Interviewer: The target is a Clostridium protein of the N-acetylmuramoyl-L-alanine amidase family, possibly a single domain of it: MNDGYSHWIKDARGWWLRYSDGTWPMGNTGAFHWEKVNGRWWAFGAEGYLSTGWIYDTLYQGWFYMDENQGMLTGWQFINGKWYYLNSNQDGSAGIMYSKRRTPDGWYVKEDGSWDEEAGR

The starting design is a 94-residue minibinder: DEDRTVNVIVNYYDRDGDERVLAKEITATVSDGGRLSATVEFDDDDGVDRDDPDDYLIVFVEDEDGDIIARQAFRATDLDDDGRIEVTAIIDDQ

Here is the predicted structure of the unmutated complex.
Amino acid sequence: MNDGYSHWIKDARGWWLRYSDGTWPMGNTGAFHWEKVNGRWWAFGAEGYLSTGWIYDTLYQGWFYMDENQGMLTGWQFINGKWYYLNSNQDGSAGIMYSKRRTPDGWYVKEDGSWDEEAGR
Amino acid sequence: DEDRTVNVIVNYYDRDGDERVLAKEITATVSDGGRLSATVEFDDDDGVDRDDPDDYLIVFVEDEDGDIIARQAFRATDLDDDGRIEVTAIIDDQ
């Protein structure tokens, strides 16, 4: 049972979040509504459904990886056979994929975000 | 009628998006009903380019305990003629 402000609903199209006043969050074209629920960040698209997998948010100008069960992933993640670093700072930039730069622990990621094993530290 | 205070942190990024080039922090008050409405203003010395469609802002809200409870992103072109943006959030059930 939700604590009175929001609860998850699943229908034929996917998961969405319903507020106690009967409304629900929606993103815009190319941008998402970000909601923190039970300590995890979730992204809802323009039709109000929970997004999963890789998403690009045009306002953040960045990629995020959304897990259906864990929400927004952070840190080093192994996704579809490649390693990526998703910003782990505890701030508003959390989750944004590093690209074409060194990670805080010194590894290089390529423009597509994948770890450049040959560059080293 | 007891108001809560929150910090609103605004990080401005240039067209590369890899580095924050400016940060602002304000203290704001949450009104009855747990809603935040705060105005963040950039002046000429801040060096923002509100006509650049590739510049953007990430805004997040910290509660009194330092927990992040809201976040939004804006384009630099969302700043108004006075260099301001309005940040809104629902902050309830604390």
């Amino acid at each position: 049972m939700n604590d009175g402000y929001s609860h998850w609903i699943k229908d034929a199209r996917g998961w969405w979040l319903r507020y106690s006043d009967g409304t629900w969050p929606m993103g815009n074209t190319g941008a998402f509504h970000w909601e923190k629920v039970n300590g995890r960040w979730w992204a809802f698209g323009a039709e109000g459904y929970l997004s999963t997998g890789w998403i690009y948010d045009t306002l953040y100008q960045g990629w995020f990886y959304m897990d259906e069960n864990q929400g927004m992933l952070t840190g080093w993640q192994f996704i579809n056979g490649k390693w990526y670093y998703l910003n782990s700072n505890q701030d508003g930039s959390a989750g944004i994929m590093y690209s074409k730069r060194r990670t805080p622990d010194g590894w290089y990621v390529k423009e597509d975000g994948s770890w450049d094993e040959e560059a080293g530290r | 009628d007891e108001d809560r205070t929150v910090n609103v942190i605004v990080n401005y990024y240039d067209r590369d998006g890899d580095e924050r080039v400016l940060a602002k922090e304000i203290t704001a008050t949450v009104s009855d009903g747990g809603r935040l409405s705060a105005t963040v203003e950039f002046d000429d010395d801040d060096g923002v380019d509100r006509d650049d469609p590739d510049d953007y802002l990430i805004v997040f809200v910290e509660d009194e305990d330092g927990d992040i409870i809201a976040r939004q992103a804006f384009r630099a072109t969302d700043l108004d003629d006075d260099g301001r943006i309005e940040v809104t959030a629902i902050i309830d059930d604390q």

Where do they meet?

Designer: All the structures and binding effects here come from computation, not measurement. The binder's fourth and fifth strands lie against a largely aromatic and hydrophobic patch of the target, comprising W34, W41, L59 and Y60, and against its loop around G92. Binder R71 reaches in among the aromatics, while I58, F60 and A73 add packing. The binder's tail rests on target Y5.

Interviewer: How does R71M, on the binder's fifth strand, fare?

Designer: Predicted binding is much weaker. Arginine lies against target W34, W41, Y60 and G92, and hydrogen-bonds to Y60 and the backbone of G92 and A94. With methionine, the binder cannot be placed reliably, suggesting that a long hydrophobic chain is not enough.

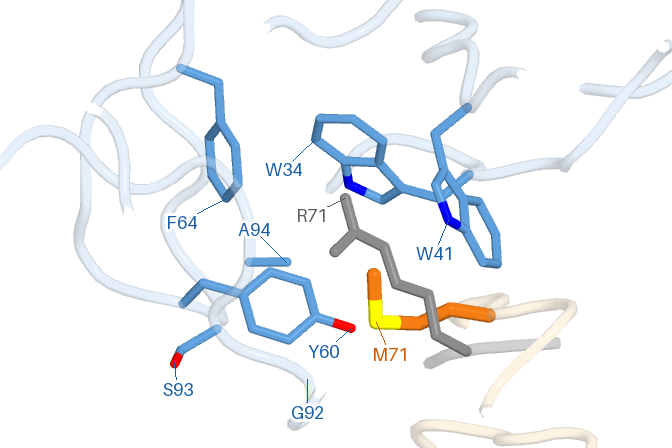
R71M, with the old side chain gray, the new one orange, and target residues including W34, W41 and Y60 blue. The close-ups each come from a single predicted structure, whose polar contacts are dashed; the description keeps to bonds found in a majority of the models.

Interviewer: What about A73P, on the same strand?

Designer: That candidate is far less likely to bind, by the model. Alanine fits against target L59 and Y60, whereas proline yields no dependable complex. Proline lacks a backbone NH and may distort the strand.

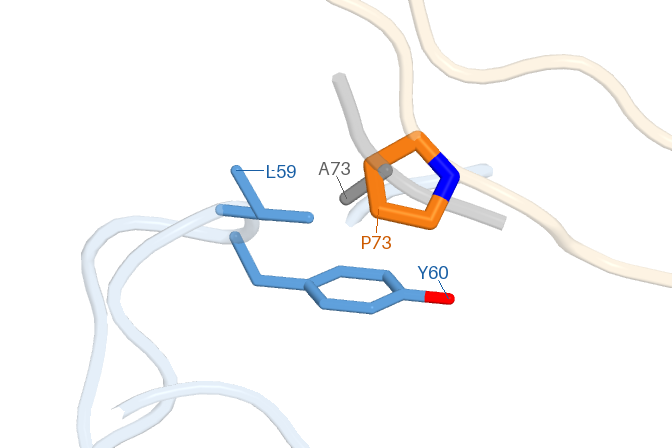
A73P beside target L59 and Y60.

Interviewer: And A73D?

Designer: Predicted binding is again much weaker, with no settled arrangement. Putting a charge against target L59 and Y60 is probably costly, so both substitutions fit a preference for a small nonpolar residue with an ordinary backbone.

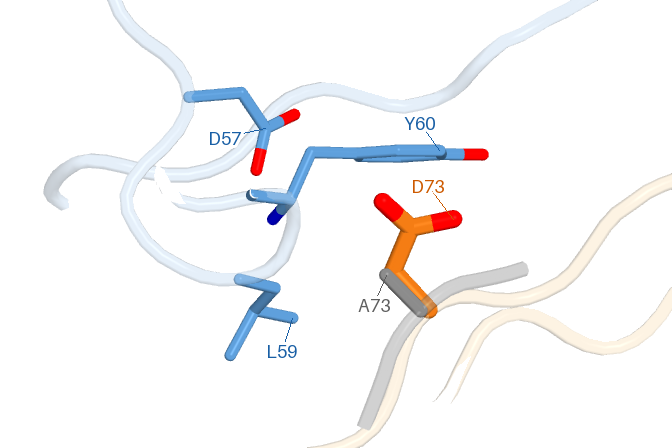
A73D laid onto the earlier pose, near target D57, L59 and Y60.

Interviewer: What does R20Y do on the second strand?

Designer: It makes predicted binding much stronger, and this candidate becomes the working design. Neither residue holds a consistent contact with the target. Elsewhere, binder I90 gains packing against target Y5, and R71 loses its packing against target G92. Those small differences don't explain so large a gain.

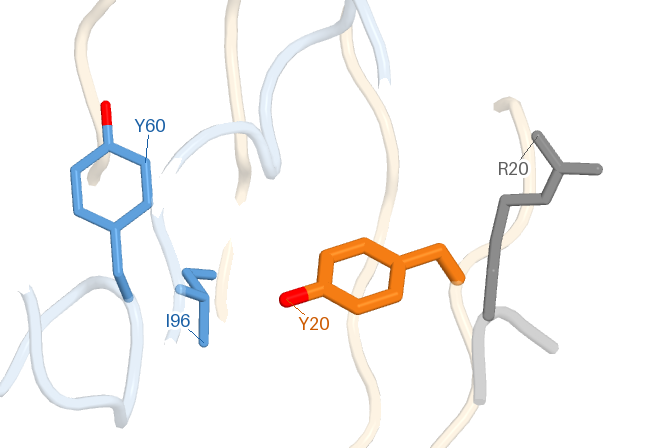
R20Y with target Y60 and I96.

Interviewer: With Y20 in place, what happens with R71D?

Designer: By the model, it is far less likely to bind, and its position becomes uncertain. Aspartate is short and negative, so it presumably can neither span target W34, W41 and Y60 nor donate arginine's hydrogen bonds to the loop backbone.

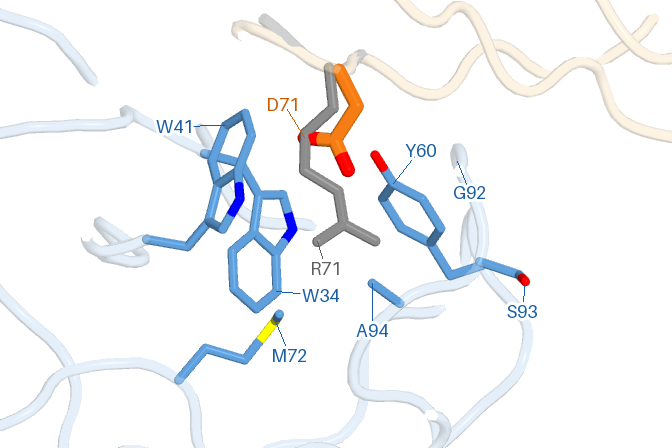
R71D laid onto the earlier pose, among target W34, W41, Y60, G92 and A94.

Interviewer: And R71K, which keeps the positive charge?

Designer: Predicted binding is much weaker here too, and no reliable complex emerges. Charge alone seems insufficient. Arginine's flat guanidinium can lie against rings while donating hydrogen bonds in several directions, which lysine's amine reproduces poorly.

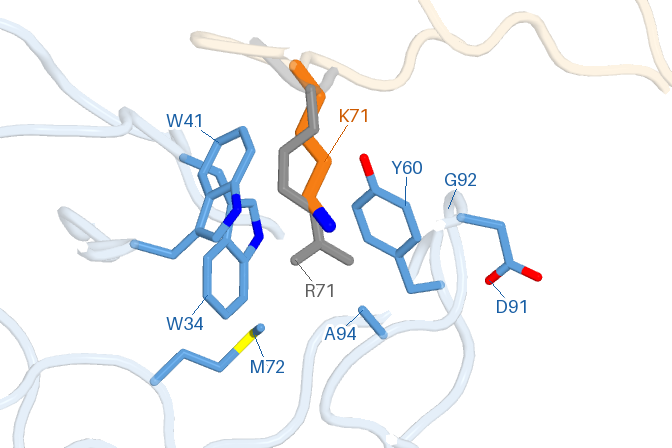
R71K among target W34, W41, Y60, G92 and A94.

Interviewer: What comes of I90M, on the sixth strand?

Designer: Much weaker predicted binding. Isoleucine sits against target Y5 and Y19, while methionine makes no lasting contact. A branched, strand-favoring side chain may meet those rings better than a flexible one.

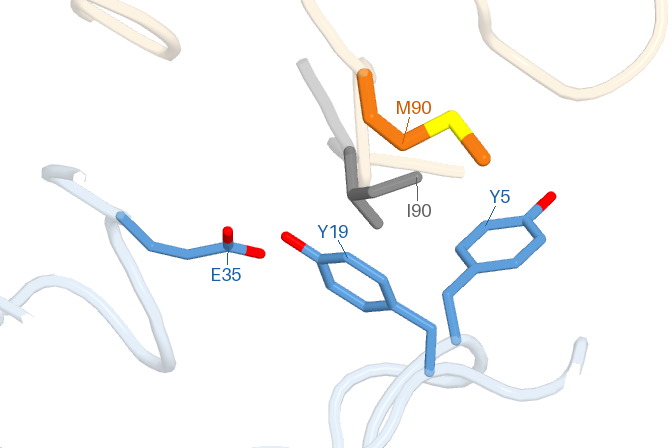
I90M near target Y5, Y19 and E35.

Interviewer: How about Q94R, at the binder's C terminus?

Designer: This candidate is far less likely to bind, by the model. Glutamine only grazes target D3. Arginine finds no stable partner, despite that nearby acid, and the binder shifts on the target. Losing so faint a contact hardly accounts for the drop.

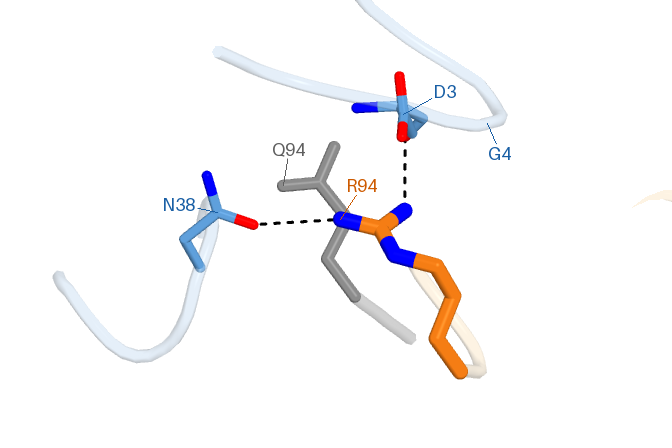
Q94R near target D3, G4 and N38, with the old binder laid onto the new pose.

Interviewer: And Q94S?

Designer: Predicted binding is about the same, so Q94 stays. The light touch on target D3 disappears, as does binder I90's packing against target Y5. Neither appears essential, which suggests the previous drop has to do with introducing arginine.

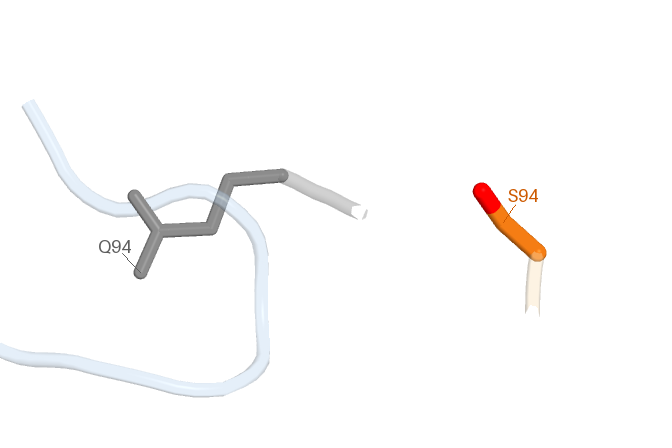
Q94S, with the old binder laid onto the new pose and no target residue close enough to draw.

Interviewer: Back on the fifth strand, what does Q72Y do?

Designer: It leaves predicted binding much weaker. Glutamine just brushes target Y60, and tyrosine keeps no regular contact. The binder moves, and its I90 comes away from target Y5. The ring may disturb how the strand sits.

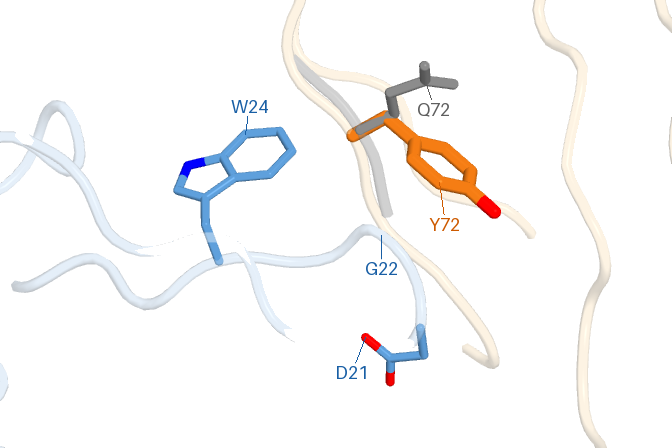
Q72Y near target D21, G22 and W24, with the old binder laid onto the new pose.

Interviewer: What about an aromatic change, R71Y?

Designer: The model makes it far less likely to bind and finds no trustworthy placement. Tyrosine could in principle pack with target W34, W41 and Y60, but probably cannot also supply arginine's hydrogen bonds to the G92 and A94 backbone. Every replacement so far lacks that combination of reach, flatness and donors.

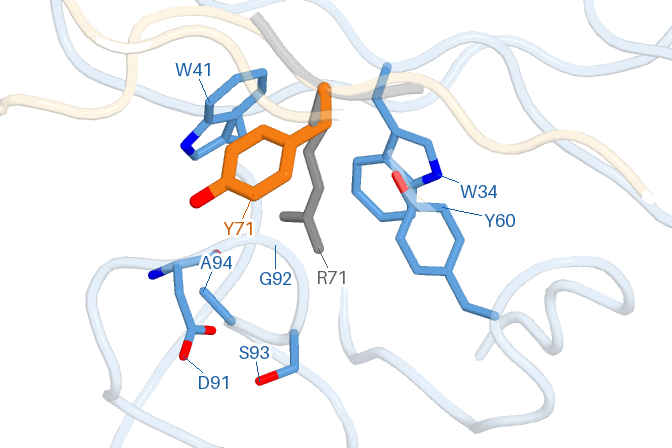
R71Y laid onto the earlier pose, among target W34, W41, Y60, G92 and A94.

Interviewer: How does Q72T fare?

Designer: Predicted binding is much weaker. Glutamine's slight contact with target Y60 gives way to a complex with no clear arrangement. Both a larger and a smaller residue do badly, so glutamine may help position its neighbors, binder R71 and A73, though its own contacts don't show why.

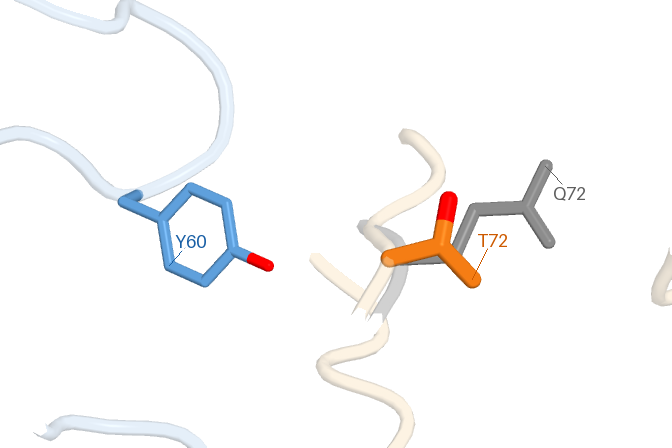
Q72T laid onto the earlier pose, beside target Y60.

Interviewer: On the fourth strand, what happens with Y56R?

Designer: Predicted binding is stronger, and the change joins R20Y in the working design. Just before the change, tyrosine packs only against target Q61. Arginine keeps that contact, adds packing against L59, and hydrogen-bonds to the backbone of T58 and L59. Its long chain and donor-rich tip plausibly suit that loop. Meanwhile, binder Y20 settles against target S93, and binder I68 loses contact with target D91.

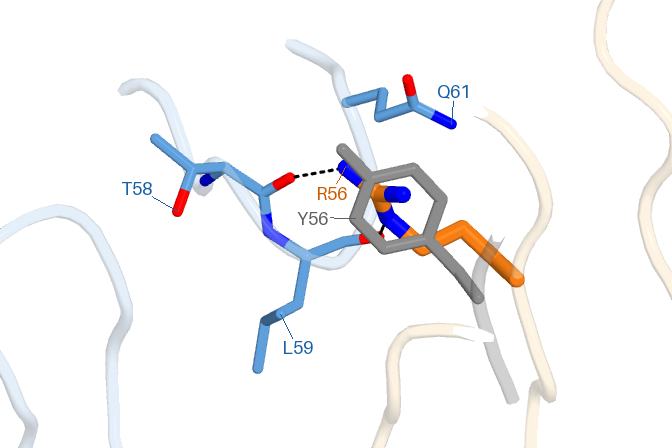
Y56R beside target T58, L59 and Q61.

Interviewer: What about I68A, in the loop before the fifth strand?

Designer: It is about as likely to bind, by the model, and isn't carried forward. Isoleucine's packing against target W41 and Q90 goes, but the backbone hydrogen bond to target K36 remains. The side chain seems to contribute little.

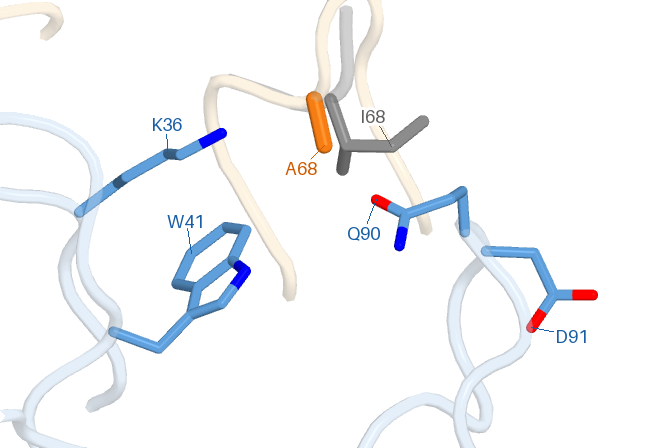
I68A with target K36, W41, Q90 and D91.

Interviewer: And A70E, on the fifth strand?

Designer: Predicted binding hardly moves, so A70 stays. Either residue only skims target W41, while binder I68 regains packing against target D91. This position probably leaves room for a charge to stay in water.

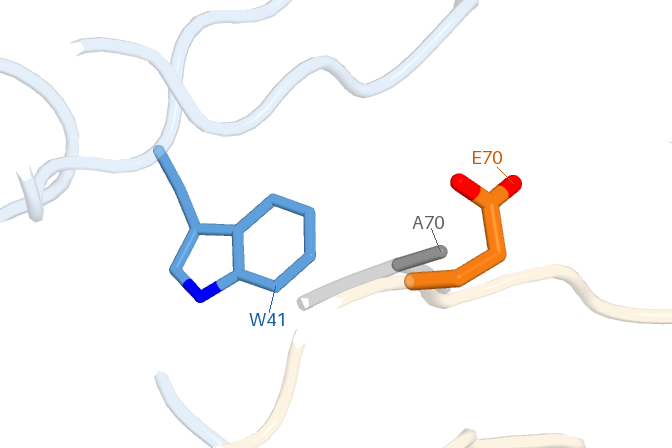
A70E beside target W41.

Interviewer: What does D92H do in the tail?

Designer: It leaves predicted binding essentially unchanged. Aspartate hydrogen-bonds to the side chain and backbone of target S6, but sits near the like charge of E35. Histidine instead hydrogen-bonds to target D3 and E35 and packs against both and V37. Binder D93 also gains a hydrogen bond and packing with target Y5. The new contacts may merely offset those lost, and the working design keeps D92.

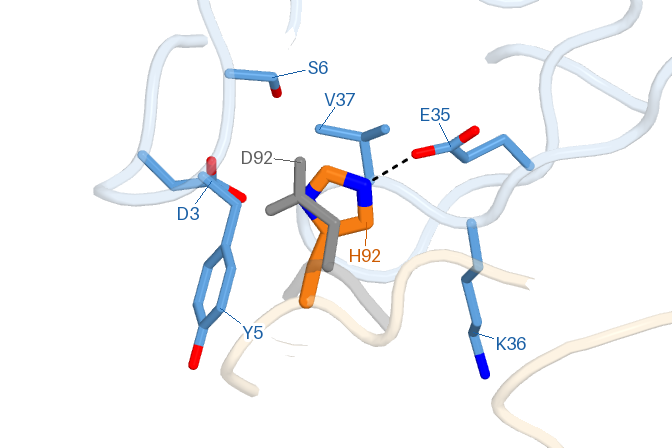
D92H among target D3, Y5, S6, E35 and V37.

Interviewer: How about Q94F?

Designer: By the model, it is about equally likely to bind, so it isn't adopted. Glutamine now lightly touches target N38, and phenylalanine just reaches target Y5. Binder I68 picks up target D91 again. The terminal ring apparently finds little to hold.

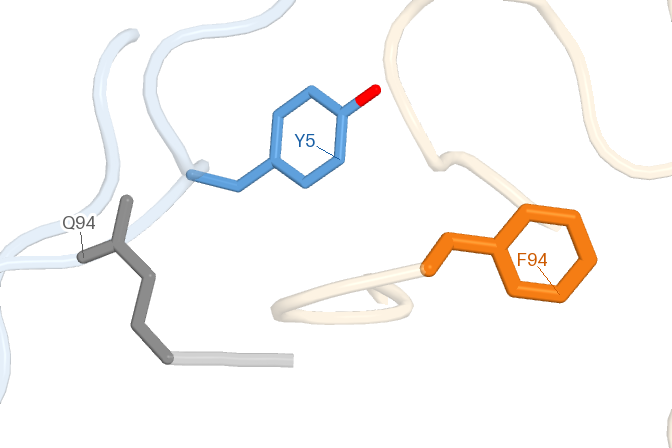
Q94F near target Y5, with the old binder laid onto the new pose.

Interviewer: And D92N?

Designer: Predicted binding stays level, and D92 remains. Asparagine keeps a hydrogen bond to target S6, loses the one to its backbone, and replaces the like-charge approach to E35 with a hydrogen bond. Together with histidine, this suggests that removing the repulsion brings little net benefit.

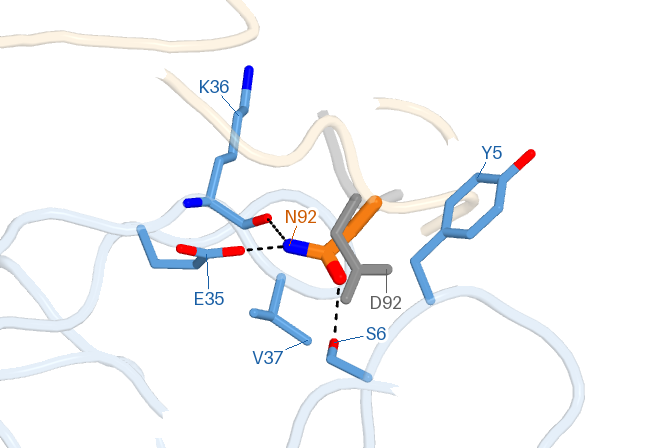
D92N among target Y5, S6, E35, K36 and V37.

Interviewer: Which design comes out best overall?

Designer: R20Y+Y56R, with much stronger predicted binding than the start and a confidently modelled interface: DEDRTVNVIVNYYDRDGDEYVLAKEITATVSDGGRLSATVEFDDDDGVDRDDPDDRLIVFVEDEDGDIIARQAFRATDLDDDGRIEVTAIIDDQ

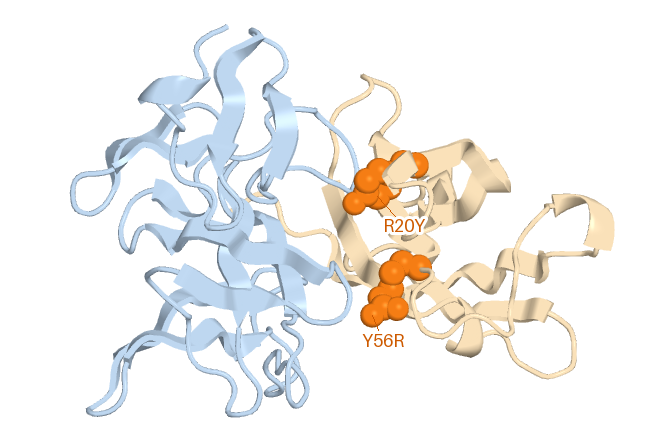
The final complex, with the target pale blue, the binder pale orange, and the R20Y+Y56R side chains as orange spheres.

Interviewer: So what does this target want from a binder?

Designer: The predictions favor arginine at binder position 71, lying among target W34, W41 and Y60 and bonding to the G92 and A94 backbone. They favor another at 56, reaching the backbone of target T58 and L59. Small, nonpolar alanine suits 73, against target L59 and Y60, and branched isoleucine suits 90, against target Y19. Tyrosine at 20 and glutamine at 72 are also preferred, for reasons the contacts leave unclear.

Binder I58, F60 and R75 add packing, and D18 and R35 form salt bridges with target R101 and D21 respectively, though no candidate tests these residues. Binder positions 68, 70 and 92 tolerate the changes tried, and 94 accepts serine or phenylalanine. The predictions argue against replacing R71, even with lysine, and against proline or aspartate at 73, tyrosine or threonine at 72, methionine at 90 and arginine at 94.